# Nanobody design against a Rheinheimera STAS domain

A phenylalanine in a short helix near the target's C-terminus is the landmark of this site: in the starting complex, several nanobody side chains gather around its ring. The target is a STAS domain-containing protein from Rheinheimera, possibly just one domain of it.

Target sequence: MSVQITPKADFLVVEFGHDLTIFTVRDCYEALKKLTSMTMEKVILDLSAVNDFDSSGVQLVLWVMQHHKDKNFTLTHSENPAVSRVFQLYSLDFTSDAAAI

Starting nanobody: EVQLVESGGGLVQPGGSLRLSCAASDYTYLIVGAGWYRQAPGKGREFVAAIDFVGSTEYADSVKGRFTISRDNSKNTVYLQMNSLRAEDTAVYYCAANLYNGEIRRYWGQGTQVTVSS

The two are predicted to dock like this:
């Protein structure tokens, strides 16, 4: 299972599977289109099970949040090393020399 | 063209508080990561605080325990809560952010003045 959406009382939980990569993002994309028809505002993106995560996975996560701006997304278990290391590459190093602009 | 818009600067007494905001002008852009820098008169620009996509934060030693960076994705905004302000915190504060709208690019705000004086 690439992704599962589970309604709770007043929020949705989006649980990603072990692989969030170029090989699975199309299935994730198709499943996540269902968020358009769901009325709950709060969405938890749960990354705890992710073992394999690449740049396509990053693009999918950014896409779902950008495409559903009407929802409040919270990432959970993002400290998972497989996930946090990849996201760090895209966040850029803000601790470097301020004169870089 | 998208812009980063800073607000919340001003004049405050020592020991006081201010909250700076940094928002992307086009809400279709996502803030991937953001940081605050400051530059006092006659000094170089220095790092203050940063927050990454997953919410992990980092602070300059001079502000740890007094400043808190946070983000509100529903408002596409990054905040810097500045408590226990001191005269040496007087500076122009700049927001920098990596914004996503199909690709990730870095942007800088124009700066907002913070003045701490009695």
């Amino acid at each position: 299972m690439s992704v599962q959406i589970t309604p709770k009382a007043d929020f949705l939980v989006v649980e990603f599977g072990h692989d969030l990569t170029i090989f699975t993002v199309r299935d994730c994309y198709e499943a996540l289109k269902k968020l358009t028809s769901m009325t709950m505002e709060k969405v938890i993106l749960d990354l705890s099970a992710v073992n394999d995560f690449d740049s396509s996975g990053v693009q999918l996560v950014l896409w779902v949040m950008q495409h559903h701006k009407d929802k409040n997304f919270t990432l959970t278990h993002s400290e998972n090393p497989a996930v946090s290391r990849v996201f760090q590459l895209y966040s850029l190093d803000f601790t470097s020399d301020a004169a870089a602009i | 063209e998208v812009q980063l818009v800073e607000s919340g600067g001003g004049l405050v007494q020592p020991g006081g508080s201010l909250r700076l905001s940094c928002a992307a002008s086009d809400y279709t852009y996502l803030i991937v990561g953001a940081g605050w820098y400051r530059q006092a008169p006659g000094k170089g620009r220095e790092f203050v605080a940063a927050i990454d996509f997953v919410g992990s934060t980092e602070y300059a030693d001079s502000v740890k325990g007094r400043f808190t960076i946070s983000r509100d994705n529903s408002k596409n905004t990054v905040y810097l809560q500045m408590n226990s302000l001191r005269a040496e915190d007087t500076a122009v504060y700049y927001c920098a952010a990596n914004l996503y709208n199909g690709e990730i690019r870095r942007y800088w705000g124009q700066g907002t003045q913070v003045t701490v004086s009695s």

The landmark is target Phe94. Nearby, the binder's CDR2 loop meets a hydrophobic patch formed by target Leu62, Met65, Leu75 and Phe87. Numbering is sequential along each chain and follows no antibody scheme. All structures and binding effects here are computed, not measured, and may be mistaken. Each candidate is built on and compared with the reference, the best design so far.

Candidate 1. With Y27F+A34R+Y100R, the binder's predicted hold on the target loosens. In the reference, CDR3 Tyr100 hydrogen-bonds to target Gln59 and rests against Leu62 and Gln66. Losing that ring may matter, as may crowding from an arginine near target Phe94, but no reliable complex emerges to settle it. The starting design stays.

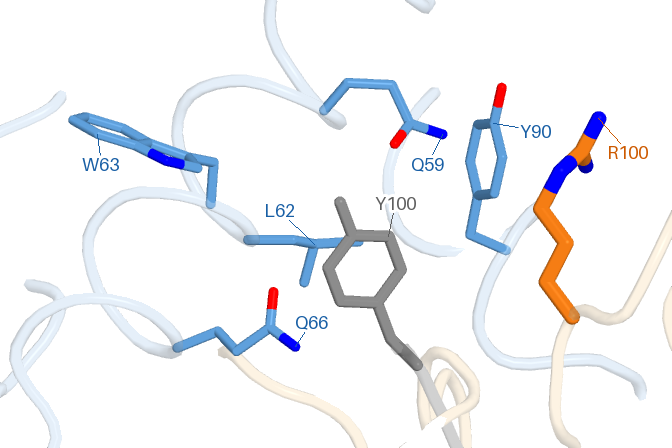
Y100R, laid onto the reference pose, near target Gln59, Leu62 and Gln66, with the old side chain gray, the new one orange and target residues blue. Throughout, dashed lines are the polar contacts of just the one model drawn; the text follows the consensus of the predictions, so the two can differ.

Candidate 2. A50V+E58N+N101Y likely favors complex formation. CDR2 Val50 keeps alanine's contact with target Phe94 while offering more hydrophobic surface, and Asn58 gives up a marginal touch on target Thr95. CDR3 Tyr101 lies against target Gln66, replacing a hydrogen bond, and binder Tyr100 loses its bond to Gln59. Added nonpolar contact plausibly outweighs those losses. This becomes the reference.

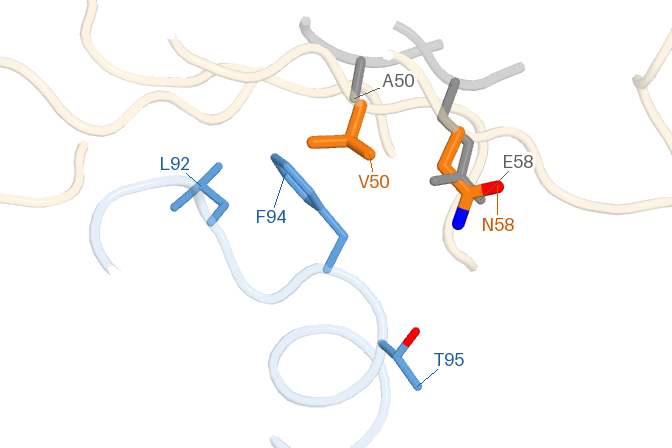
A50V and E58N with target Leu92, Phe94 and Thr95.

Candidate 3. Flagging D52S+F53W+Y100V+R106I: probably far looser than the reference. CDR2 Phe53 had filled the target's hydrophobic patch, where tryptophan may be too bulky. The swaps also remove the binder's Tyr100 ring and the salt bridge from its Arg106 to target Asp97. The new arrangement is uncertain, and all four are dropped.

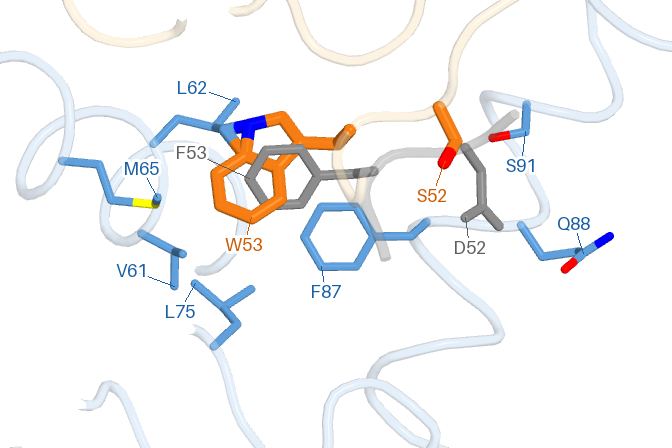
F53W and D52S with target Leu62, Met65, Leu75, Phe87 and Ser91.

Candidate 4. With V32H+A97V+R106W, the modelled hold loosens sharply. CDR1 Val32 had touched target Leu62 and Tyr90, a setting that may suit polar histidine poorly, and tryptophan cannot reproduce binder Arg106's salt bridge. Binder Ala97 had no consistent contact to lose. No dependable pose results, and the reference stands.

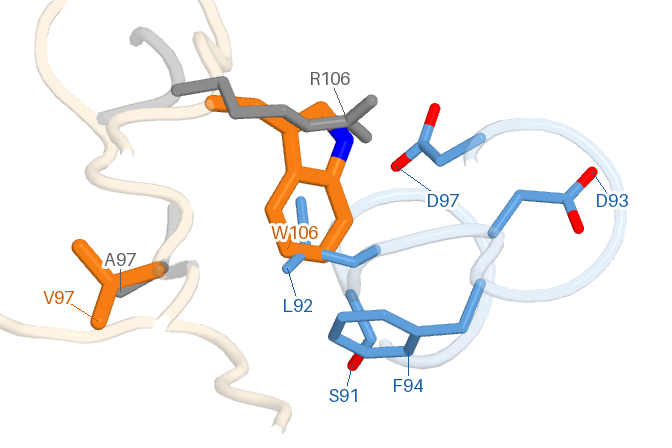
R106W and A97V, laid onto the reference pose, near target Leu92, Phe94 and Asp97.

Candidate 5. V32T+V50A+F53W+R106K likely disfavors complex formation. Lysine keeps the charge at binder 106, but threonine brings a hydroxyl toward target Leu62, alanine offers Phe94 less surface, and tryptophan again enlarges binder 53. Without a trustworthy pose, these remain suspects only. None is kept.

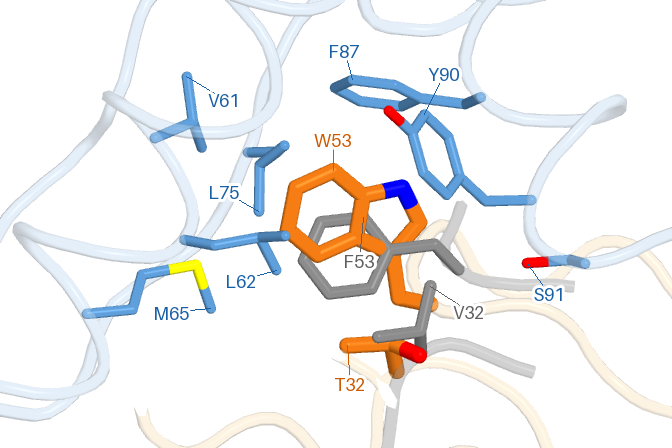
F53W and V32T with target Leu62, Met65, Leu75, Phe87 and Tyr90.

Candidate 6. Flagging L30V+G33A+F53L: probably far tighter than the reference. Binder Leu53 retains target Met65, Leu75 and Phe87 while releasing Leu62, and neighboring Val54 now reaches Leu75. In CDR1, Val30 shifts from target Leu62 toward Gln66, still touching Met65, and Ala33 firms up a faint contact with Ser91. Binder Tyr37 and Asn98 gain hydrogen bonds to target Asp93, though a few contacts lapse elsewhere. Smaller side chains may let the loops seat better. All three swaps carry forward.

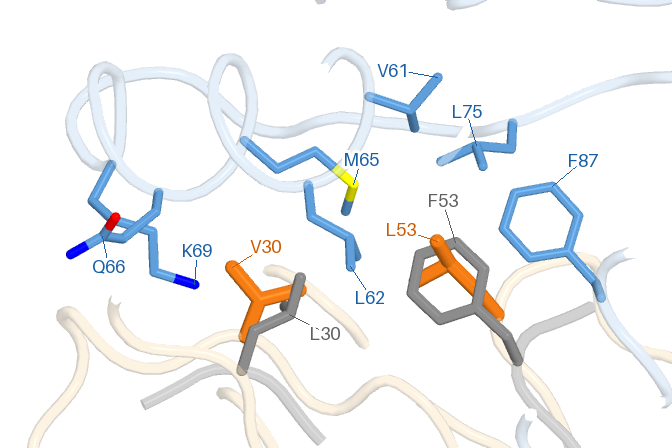
F53L and L30V with target Leu62, Met65, Gln66, Leu75 and Phe87.

Candidate 7. With Y27W+A96V+Y100H, the predicted hold becomes much looser. CDR1 Trp27 only grazes target Lys69, losing tyrosine's packing and backbone hydrogen bond, while binder Val96 still meets Phe94. Binder His100 gains a hydrogen bond to target Gln66 but loses Trp63, so polar bonding may be a poor substitute for ring coverage here. The reference is retained.

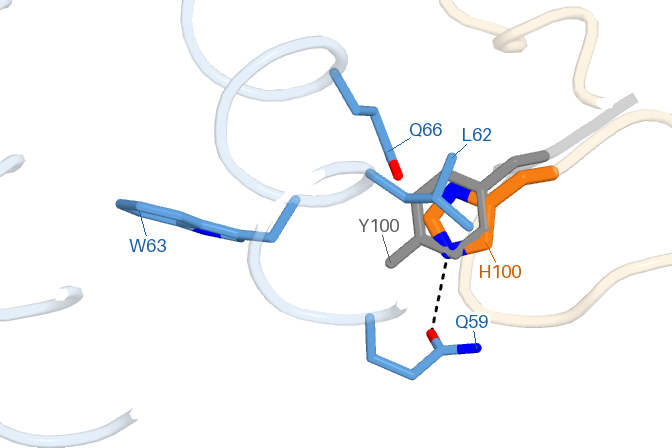
Y100H with target Gln59, Leu62, Trp63 and Gln66.

Candidate 8. Y27D+T28Y+Y100I likely disfavors complex formation strongly. Binder Asp27 might be expected to complement target Lys69, but it replaces a ring that lay against that residue. Tyr28 adds bulk at the binder's edge, and Ile100 lacks the flat face that spanned target Leu62, Trp63 and Gln66. The pose is unresolved, and the set is discarded.

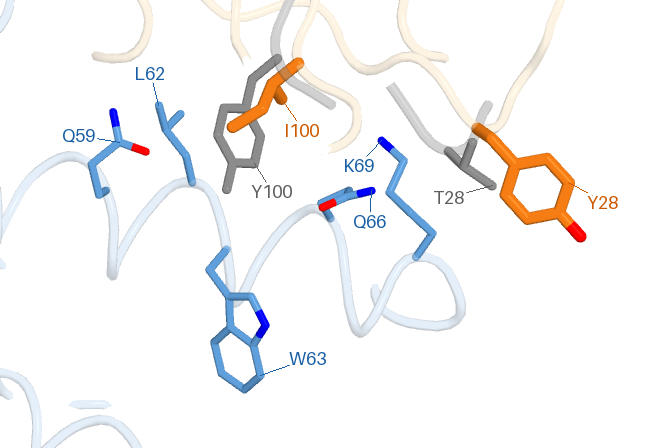
Y100I and T28Y, laid onto the reference pose, near target Leu62, Trp63, Gln66 and Lys69.

Candidate 9. Flagging T28Q+A33R+S56T+R106Y: probably much looser than the reference. Binder Gln28 and Thr56 remain peripheral. Binder Arg33 extends to target Phe94, and Tyr106 gains Leu92 but forfeits arginine's salt bridge, which in this reference is to Asp93. Binder Asn98 also loses its bonds to target Asp93 and the Tyr90 backbone. A charge placed against a ring, with another removed from its partner, could explain the drop. Nothing carries forward.

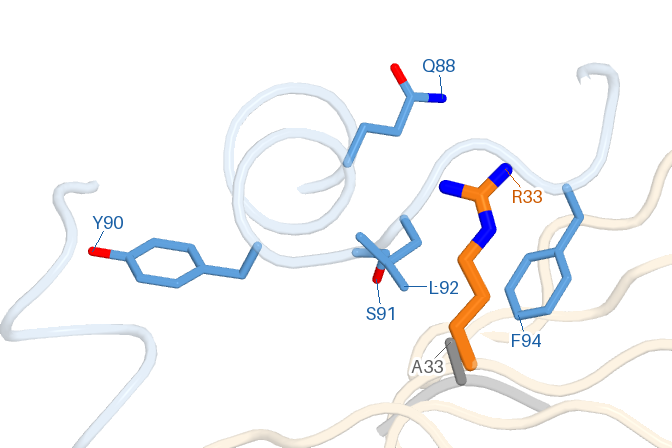
A33R with target Tyr90, Ser91, Leu92 and Phe94.

Candidate 10. With Y27S+G35K+D52N+Y101S, the computed hold weakens greatly. Binder Lys35 presses against target Phe94, while framework Tyr37 loses both its contact with that ring and its hydrogen bonds to the nearby target backbone, suggesting that lysine displaces it. Binder Ser27 and Ser101 hydrogen-bond to target Lys69 and Gln66, respectively, but lose the tyrosines' packing. Binder Asn52 stays marginal. The reference holds.

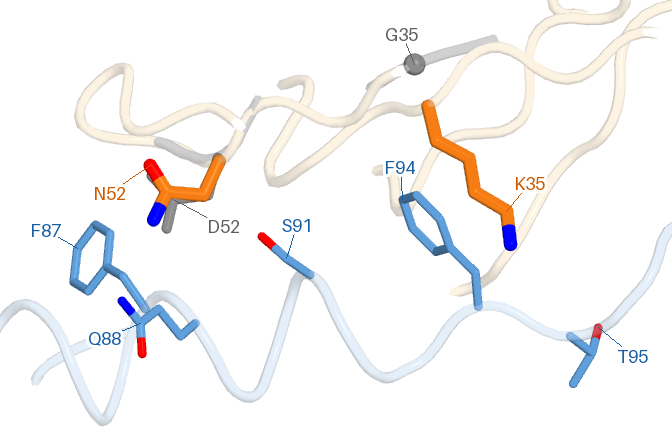
G35K and D52N with target Phe87, Ser91 and Phe94.

Candidate 11. G35H+L53G+I104F likely disfavors complex formation by a wide margin. Glycine at binder 53 removes the side chain covering target Met65, Leu75 and Phe87. Histidine may crowd target Phe94, and CDR3 Phe104 must fit where isoleucine met target Leu62 and Tyr90. No credible pose is found, and the swaps are set aside.

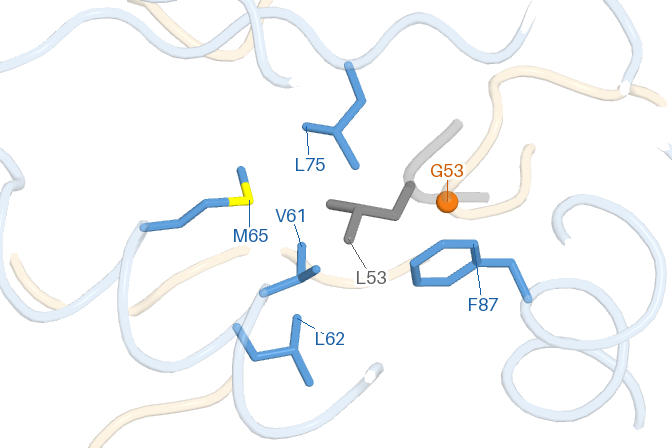
L53G, laid onto the reference pose, near target Met65, Leu75 and Phe87.

Candidate 12. Flagging T28L+G35Y+D52Q+G102L: probably far looser than the reference. All four original residues only brush the target, so the old contacts explain little, and the new ones are uncertain. Every enlargement of binder Gly35 so far accompanies a large loss, hinting at limited room beside target Phe94. The reference is unchanged.

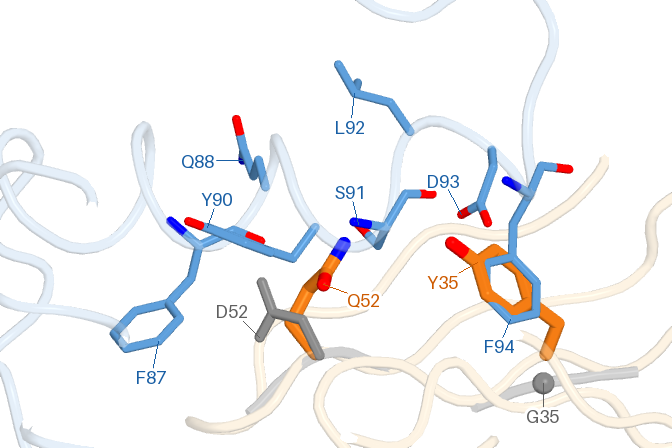
D52Q and G35Y, laid onto the reference pose, near target Phe87, Ser91 and Phe94.

Candidate 13. With Y27R+S56G, the predicted hold tightens. Binder Arg27 only skims target Lys69 and Asn72, Gly56 loses a faint touch on Ser84, and Tyr37 drops its bond to the Asp93 backbone. Binder Thr28 and Asp52 do settle against target Lys69 and Phe87, respectively, but the contacts do not clearly explain the gain. Both swaps enter the reference.

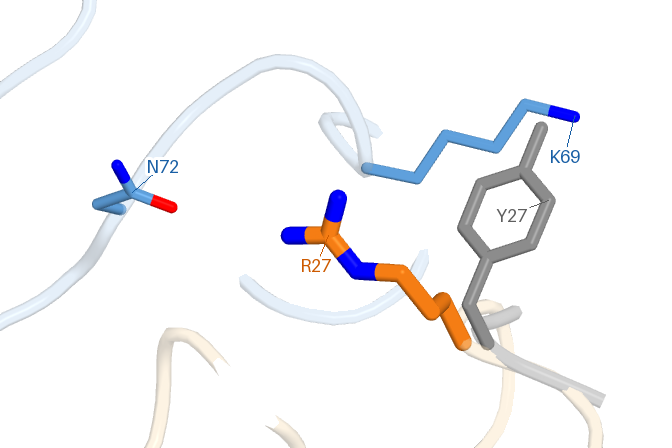
Y27R with target Lys69 and Asn72.

Candidate 14. T28E+V32F+A33I+N98I likely favors complex formation. Binder Phe32 keeps target Leu62 and Tyr90 and adds Val58 and Phe87, while Ile33 moves from Ser91 to Tyr90 and Phe94. CDR3 Ile98 exchanges hydrogen bonds for contact with target Phe94, and binder residues 27 to 29 form backbone bonds with target Gln66 and Lys69. Broader hydrophobic coverage appears to compensate for binder Ile104 and Phe47 losing contacts. This is the new reference.

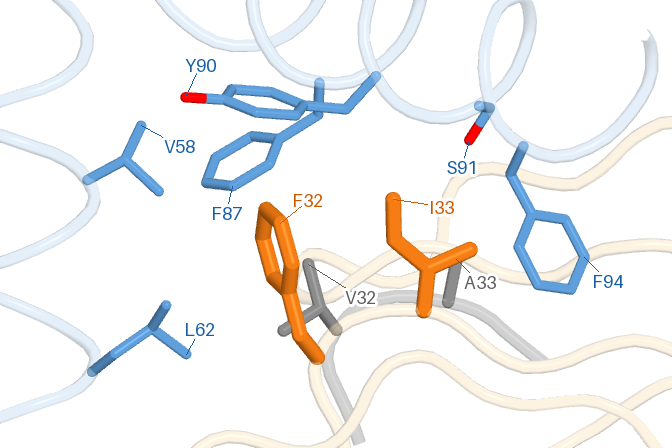
V32F and A33I with target Val58, Leu62, Phe87, Tyr90 and Phe94.

Candidate 15. Flagging V50Y+I98W+Y100I: probably much looser than the reference. Binder Val50 and Ile98 both touch target Phe94, and two large rings may overfill that space. The binder's Tyr100 ring is also removed again. The complex cannot be placed with confidence, and none of these is adopted.

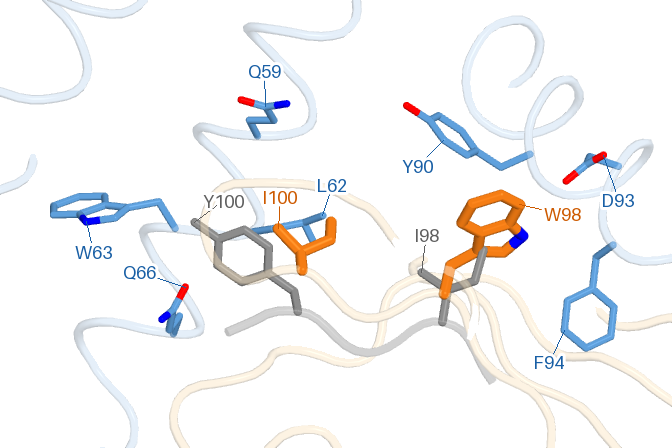
Y100I and I98W with target Leu62, Trp63, Gln66, Tyr90 and Phe94.

Candidate 16. With F32I+I33E+D52Q+Y100V, the modelled hold loosens severely. The binder gives up rings at 32 and 100, both of which met target Leu62, and lengthens residue 52 beside Phe87. Glutamate brings a charge to where binder Ile33 lay against target Tyr90 and Phe94. These are plausible costs, though no reliable pose confirms them. The reference stays.

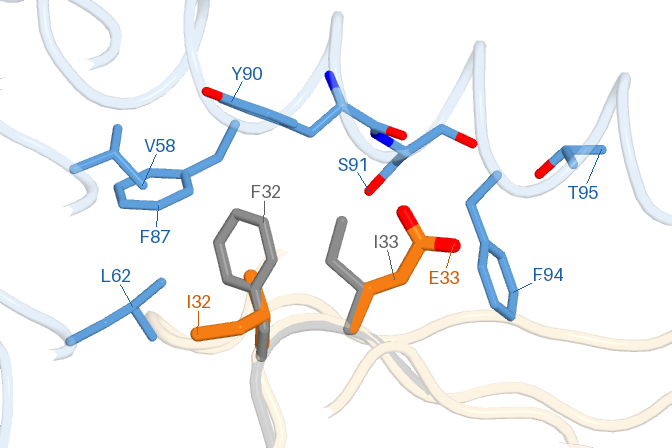
F32I and I33E, laid onto the reference pose, near target Leu62, Phe87, Tyr90 and Phe94.

The best design overall is candidate 14, which combines its own swaps with those of candidates 2, 6 and 13. It has a confidently modelled interface and is predicted to bind far better than the start.

Final nanobody: EVQLVESGGGLVQPGGSLRLSCAASDREYVIFIAGWYRQAPGKGREFVAVIDLVGGTNYADSVKGRFTISRDNSKNTVYLQMNSLRAEDTAVYYCAAILYYGEIRRYWGQGTQVTVSS

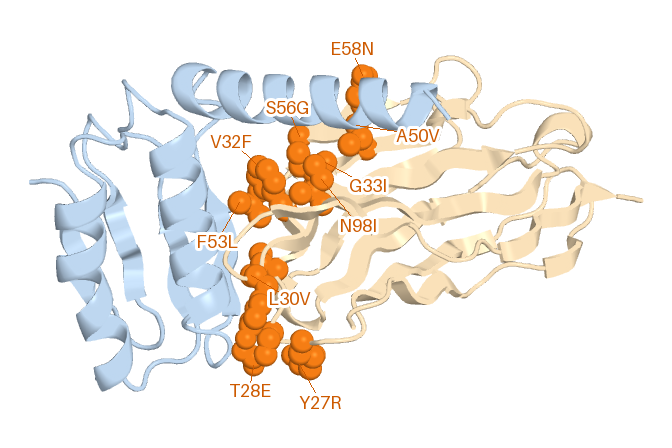
The whole final complex, with the target pale blue, the binder pale orange and side chains that differ from the start as orange spheres.

Because no swap is tested alone, the preferences of this target are inferences from combinations. The predictions favor surrounding target Phe94 with small or medium hydrophobic side chains: binder Ile33, Val50, Ala96 and Ile98. On the patch around target Leu62 and Phe87, they favor leucine at binder 53, supported by Val54, and phenylalanine at 32. They also favor keeping binder Tyr100 across target Leu62, Trp63 and Gln66, and Arg106 within reach of target Asp93 or Asp97. At the edge, binder 27 to 29 contribute backbone hydrogen bonds to target Gln66 and Lys69.

The predictions disfavor polar or charged side chains at binder 32 and 33, tryptophan or glycine at 53, and large rings at 50 and 98. Every candidate that replaces binder Gly35, Asp52, Tyr100 or Arg106 is predicted to bind less well, so these are best left in place.